Q: The target is an MBL fold metallo-hydrolase from Bacteroidales, possibly just one domain: MEISDESSLAINDTLIECFDVCSKNVVQTGFRMTFGCGEKLVCLGDESLTEDNLRKIQGCDTLICGAFCRYEDKDTYKPYEKHHHTVRDVAILAEKAKVKNLVLVHSEDDNLEKRQGLYKTEASKYYSGNVFIPVDGERLAF

The starting nanobody, numbered straight along its chain: QVQLVESGGGLVQAGGSLRLSCAASGSISDSDILGWYRQAPGKQRELVAAILASGRINYADSVKGRFTLSRDNAKNTVYLQMNSLKPEDTAVYYCNVIYYGEYWGQGTQVTVSS

In silico complex, binder last:
Amino acid sequence: MEISDESSLAINDTLIECFDVCSKNVVQTGFRMTFGCGEKLVCLGDESLTEDNLRKIQGCDTLICGAFCRYEDKDTYKPYEKHHHTVRDVAILAEKAKVKNLVLVHSEDDNLEKRQGLYKTEASKYYSGNVFIPVDGERLAF
Amino acid sequence: QVQLVESGGGLVQAGGSLRLSCAASGSISDSDILGWYRQAPGKQRELVAAILASGRINYADSVKGRFTLSRDNAKNTVYLQMNSLKPEDTAVYYCNVIYYGEYWGQGTQVTVSS
């Protein structure tokens, strides 16, 4: 099943709305899920605060978003030259949108346990909600 | 569309106090993220303190108990009260406001002599 920009799809009580995510290197699709209970989830790629991104996630309970590296490591990994964003950028987006849960995915770090602690520490500087950094196959309850 | 002007920096003896002010040219709301950062020579800019959209205030560990962040919404001004200053606090201090975009002030120098 292919889902294009501005498409919507209903599966049982869940509404899925698709939209393009701005990326200089890869065509990506974000989505918004509205569950039958009314709870909302948005998945974005590696994004930062813009009016458009804030509009896409406004009113959602959970944001899933990628982060390339910590802001504290930006001189080492050069995320902005590669059109990527930091944990700080994503945390600020989540804070401005007032989401309850932030799930950080996508990392260039090679030590997951240390990454979880470092990412949570940085995210907590800018975001007051719950931060999750899942491992592959982890199940999360919200 | 928001311009930020810092003031209150200067030279102070270790153990002394300074109060930094950041005046915003436009209205600041409770949903905006307000903060102070600092950058010492040869170091990366680092967060000192921030007021989050929830109203929670986060301080860097190195300044907890010594610095107090506050705001005066009627004056569109953010303050950083810095007490018990140490030479390690020497840096350029930057005001930061985040609403639809991120805005930075020009910075004010704080120099703490021993």

A: All structures and binding outcomes here come from computer predictions, not measurements.

Q: What happens with L to V at position 52, I to Q at position 98 and Y to I at position 100?

A: The binder's L52, in CDR2, rests against target E95, Y126, Y127 and S128. In CDR3, I98 touches target I92, and Y100 touches E51 and L54. Predicted binding is sharply reduced, with no reliable pose. Three packing contacts change together, so no single swap can be blamed.

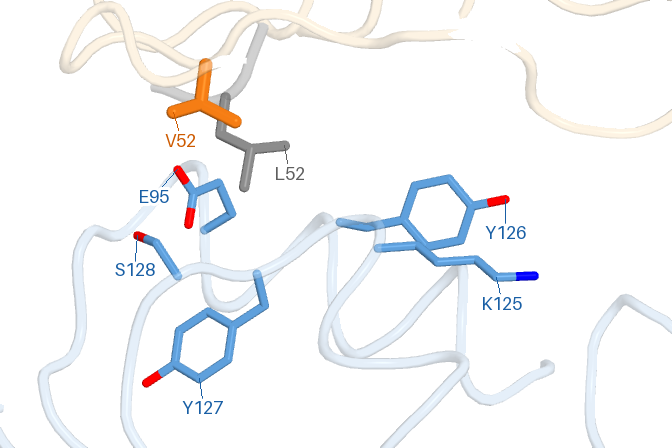
L to V at position 52 near target E95 and Y126, with old side chains gray, new ones orange and target residues blue. Here and below, any dashes link polar atoms that lie close in one sampled model; only those that persist from model to model count as bonds in the text.

Q: What about L to M at position 52, A to N at position 53 and Y to K at position 100?

A: Besides the L52 and Y100 contacts, this involves A53, which lies against target E95 and hydrogen-bonds to it through its backbone. The mutant ranks far lower, and its placement is uncertain.

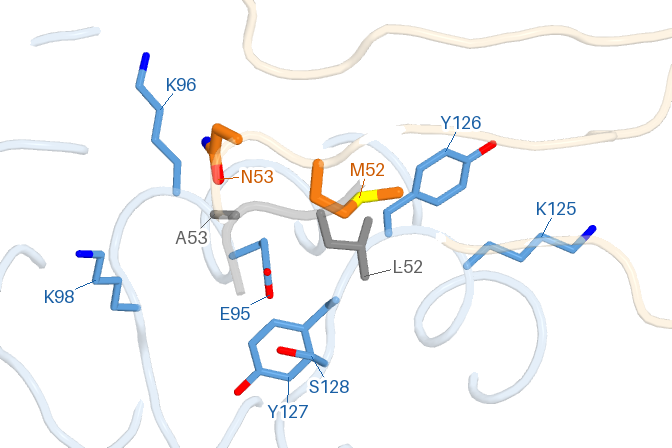
L to M at position 52 and A to N at position 53, near target E95 and Y126.

Q: And S to D at position 31?

A: S31, in CDR1, makes a backbone hydrogen bond to target K96. The swap is expected to help, and this mutant becomes the parent. D31 keeps that bond and adds a salt bridge to target K98, so a negative charge probably suits these lysines.

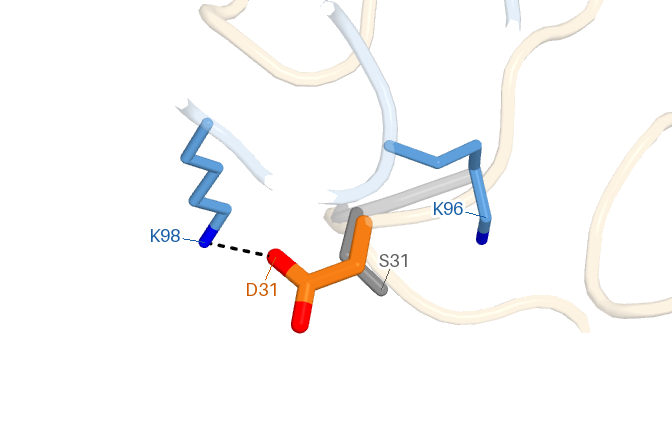
S to D at position 31, beside target K96 and K98.

Q: How about N to F at position 58, Y to N at position 100 and E to D at position 102?

A: Framework-adjacent N58 in CDR2 hydrogen-bonds to the backbone of target K125, Y100 covers E51 and L54, and E102 in CDR3 pairs with target R88. The calculation strongly disfavors the set and finds no dependable pose. Phenylalanine cannot make that side-chain bond, and the other two lose reach; any of these could matter.

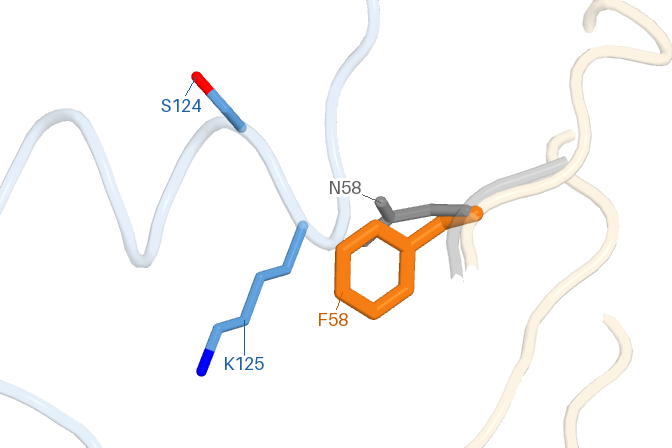
N to F at position 58, near target S124 and K125.

Q: Take D to N at position 31, R to N at position 56 and N to Q at position 96.

A: D31 holds target K96 and K98. R56, in CDR2, bonds to the backbone of target S124 and Y127 and touches S128, while N96 in CDR3 grazes R88. Predicted binding is greatly reduced, with no clear pose. Losing D31's charge or R56's reach may contribute.

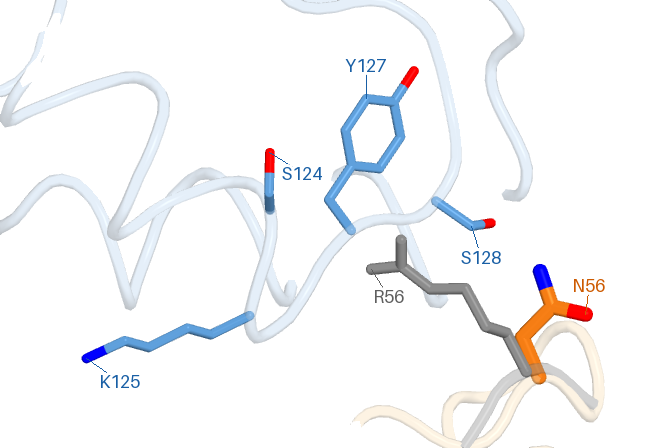
R to N at position 56, near target S124, Y127 and S128.

Q: What does N to S at position 58 do?

A: N58 bonds to target K125's backbone. Predicted binding is essentially unchanged, and the parent stays. Serine keeps the bond and also leans on K125, though binder L52 loses touch with S128. Either small polar side chain seems adequate.

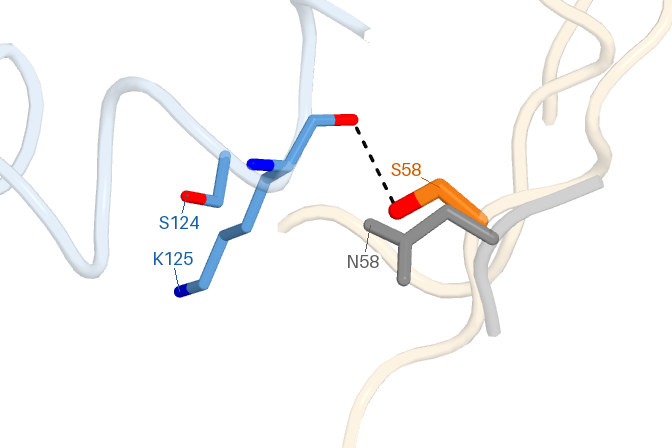
N to S at position 58, near target S124 and K125.

Q: And A to F at position 53, N to E at position 96 and Y to D at position 100?

A: A53 sits against target E95, N96 skims R88, and Y100 lies on E51 and L54. These swaps are expected to hurt badly, and no trustworthy pose emerges. Phenylalanine may crowd E95, and aspartate may be repelled by E51.

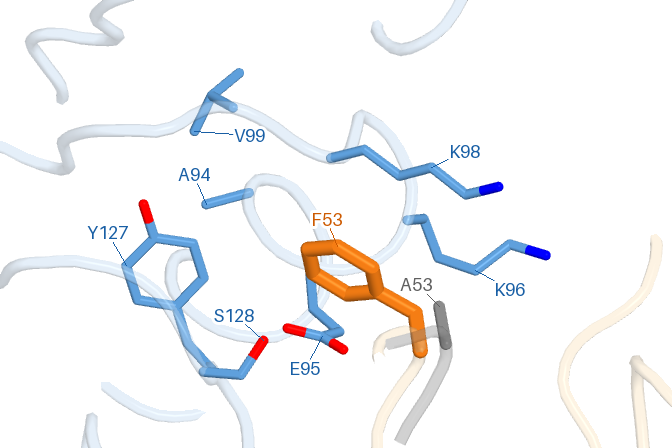
A to F at position 53, near target E95 and S128.

Q: What about L to Y at position 52?

A: L52 nestles among target E95 and Y126 to S128. The mutant ranks much lower. Tyrosine touches the same residues and adds a hydrogen bond to S124's backbone, but the binder sits differently. The ring may not fit the original arrangement.

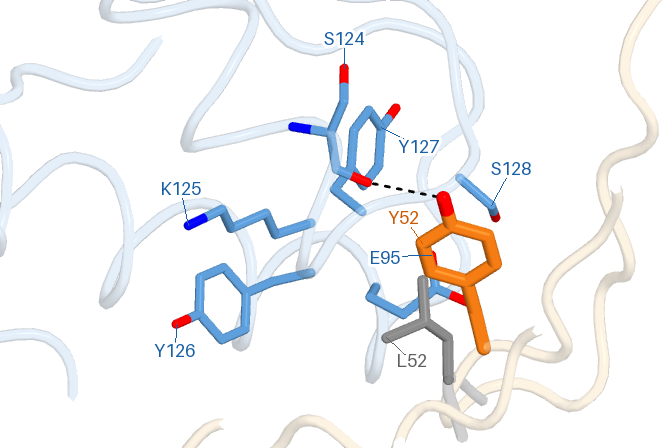
L to Y at position 52, near target E95, S124 and Y126.

Q: And E to N at position 102?

A: E102 forms a salt bridge with target R88. This swap is predicted to diminish binding severely, leaving no credible pose. Asparagine is neutral and shorter, which suggests the bridge is an anchor.

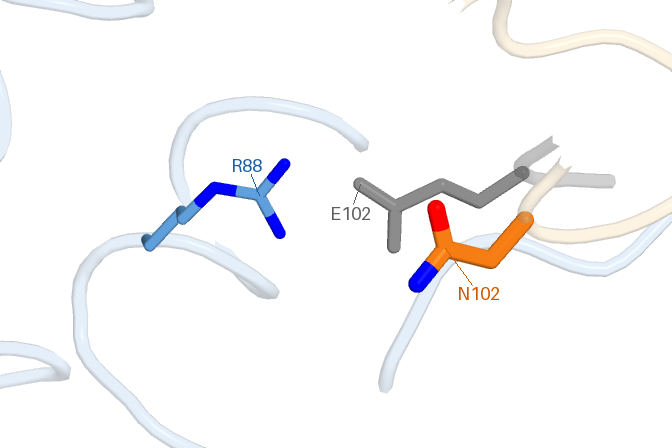
E to N at position 102, beside target R88.

Q: How do I to L at position 28, S to G at position 54 and Y to D at position 100 fare?

A: I28, in CDR1, has no lasting target contact. S54, in CDR2, hydrogen-bonds to target E95 and S128, and Y100 meets E51 and L54. The mutant is heavily disfavored by the calculation, with its pose unresolved. Losing the hydroxyl at 54 or the ring at 100 could explain it.

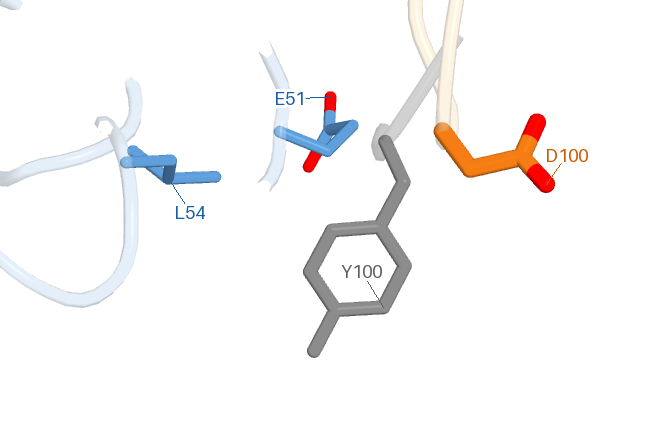
Y to D at position 100, near target E51 and L54.

Q: What about D to W at position 31?

A: D31 engages target K96 and K98. Predicted binding falls steeply. Tryptophan finds no stable contact, and binder I33 and L52 lose some packing, although D32 and Y37 gain contacts. A bulky neutral ring seems a poor partner for these lysines.

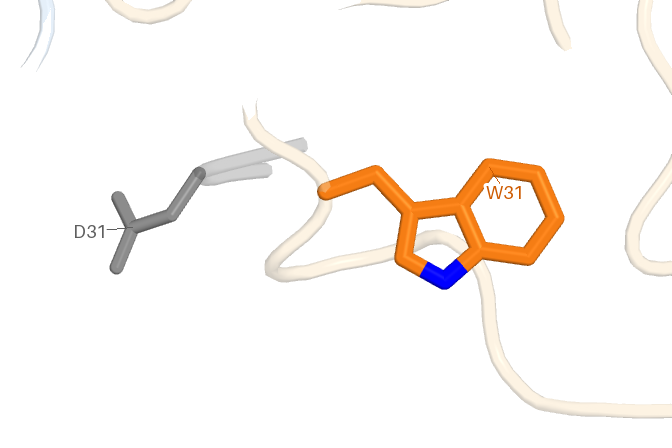
A close-up of D to W at binder position 31.

Q: And D to I at position 31, L to W at position 52 and Y to N at position 99?

A: D31 pairs with target K98, L52 fills the patch by Y126, and Y99 in CDR3 only brushes L49 and K96. The mutant ranks far lower and cannot be placed confidently. Lost charge at 31 and extra bulk at 52 are both plausible causes.

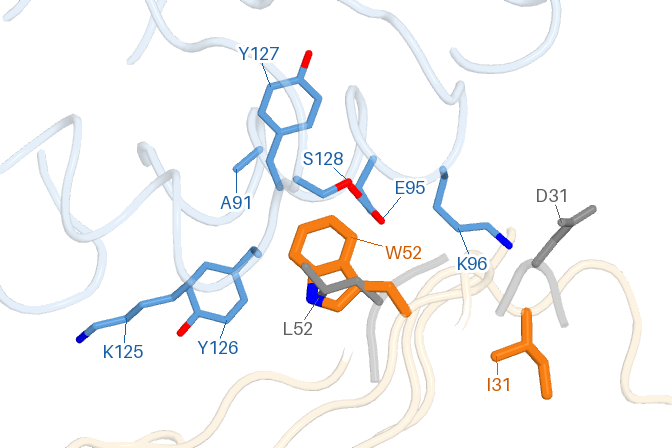
L to W at position 52 and D to I at position 31, near target E95, K96 and Y126.

Q: What does N to D at position 96 do?

A: Binder N96 hardly reaches target R88. The swap is expected to hurt considerably. Aspartate makes no lasting contact, even with that arginine nearby. Binder Y37, I98 and Y99 gain contacts, but Y100 leaves target E51 and L54, and D31 loses its bond to K96. The charge may shift CDR3.

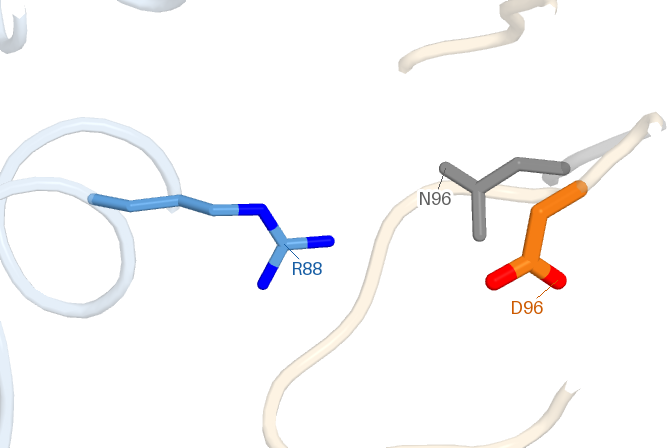
N to D at position 96, near target R88.

Q: How about S to H at position 54?

A: S54 hydrogen-bonds to target E95 and S128. Predicted binding is reduced. Histidine gives up those bonds and rests on target K98; binder Y99 gains a backbone bond to K96, while L52 loses S128. A compact hydroxyl probably fits better.

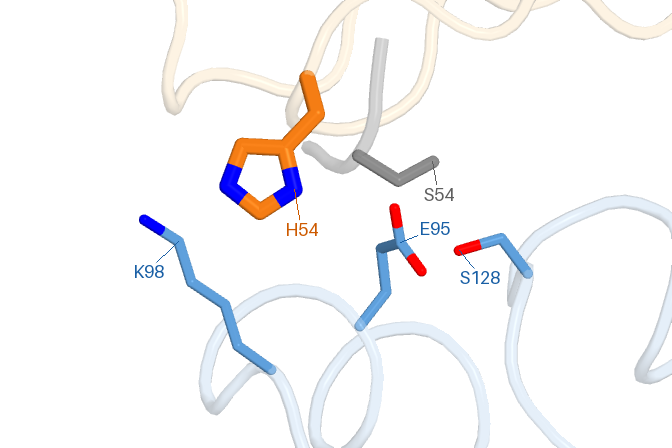
S to H at position 54, near target E95, K98 and S128.

Q: And L to W at position 52 alone?

A: L52 lies between target E95 and the Y126 to S128 stretch. The calculation strongly disfavors this swap and yields no settled pose. As with tyrosine, the ring is probably too large.

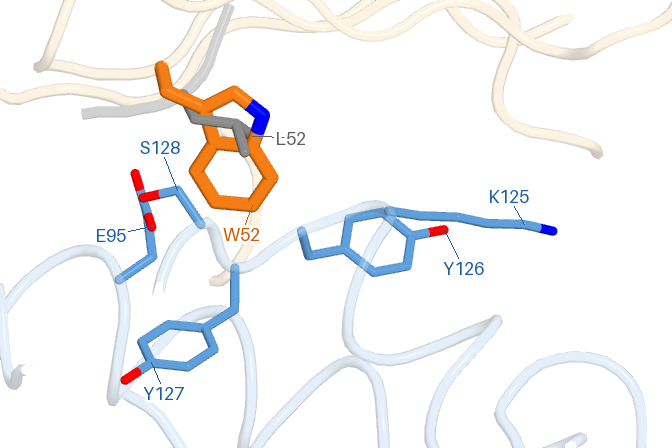
L to W at position 52, near target E95 and Y126.

Q: What about I to F at position 33, A to S at position 53 and Y to G at position 99?

A: I33, in CDR1, touches target E95 and K96, A53 contacts E95, and Y99 grazes L49 and K96. Predicted binding is improved, making this the parent. F33 now lies against target Y126, S53 keeps alanine's contacts, and G99 just skims L49. Binder Y37 gains a hydrogen bond to Y126. D31 trades its K98 bridge and backbone bond for packing and a bridge with K96, and S54 lets go of S128. Aromatic packing may help, but no swap is tested separately.

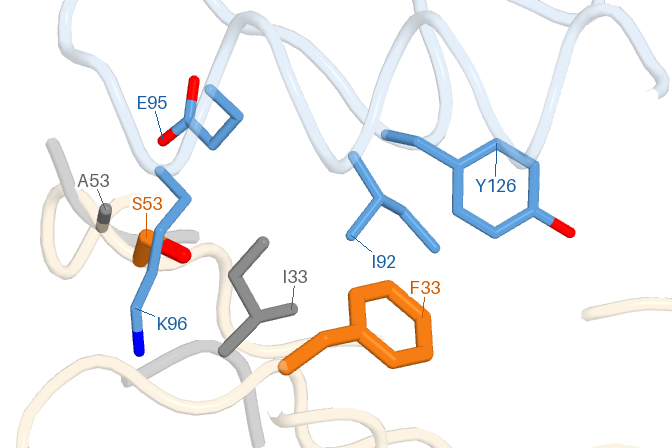
I to F at position 33 and A to S at position 53, near target E95, K96 and Y126.

Q: And F to D at position 33, L to W at position 52 and S to N at position 54?

A: F33 and L52 both press on target Y126, and S54 bonds to E95. The mutant ranks far lower, without a convincing pose. Tryptophan alone is already heavily disfavored in the previous parent, so this says little about the other swaps.

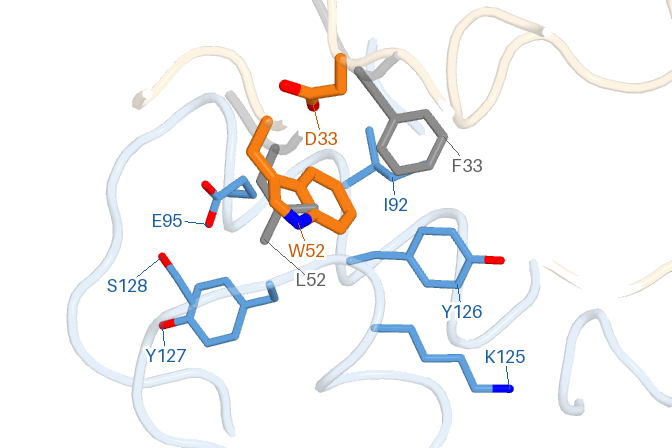
F to D at position 33 and L to W at position 52, near target E95 and Y126.

Q: Which design ranks highest overall?

A: The one carrying D31, F33, S53 and G99. It has a confidently modelled interface and ranks far above the start: QVQLVESGGGLVQAGGSLRLSCAASGSISDDDFLGWYRQAPGKQRELVAAILSSGRINYADSVKGRFTLSRDNAKNTVYLQMNSLKPEDTAVYYCNVIGYGEYWGQGTQVTVSS

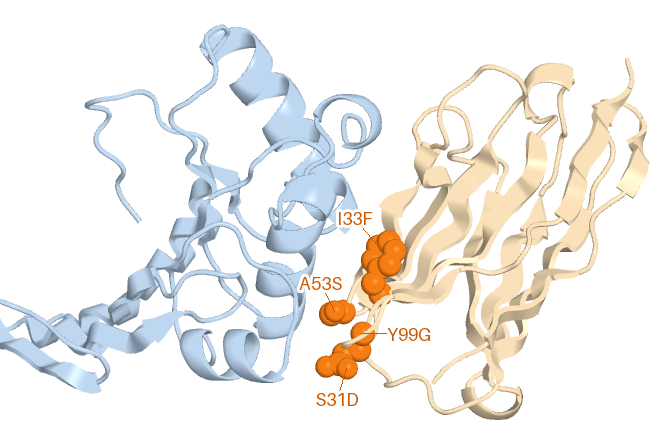
The final complex, with the target pale blue, the binder pale orange and side chains that differ from the start as orange spheres.

Q: What does this target want from a binder?

A: The predictions favor acidic side chains facing its basic ones: binder D31 and D32 at target K96, and E102 at R88. Around target Y126, they favor leucine at 52, with F33, Y37 and L47 alongside. Small residues at 53 and 54 suit target E95, and either asparagine or serine at 58 bonds to K125's backbone.

Binder I98 covers target I92, and Y100 covers L49 through E51 and L54. Every mutant replacing Y100 ranks far lower, though each carries other swaps too.

The predictions argue against large rings at 52, tryptophan at 31, histidine at 54 and asparagine at 102. They also disfavor aspartate at 96, where the best design's neutral asparagine hydrogen-bonds to target R88.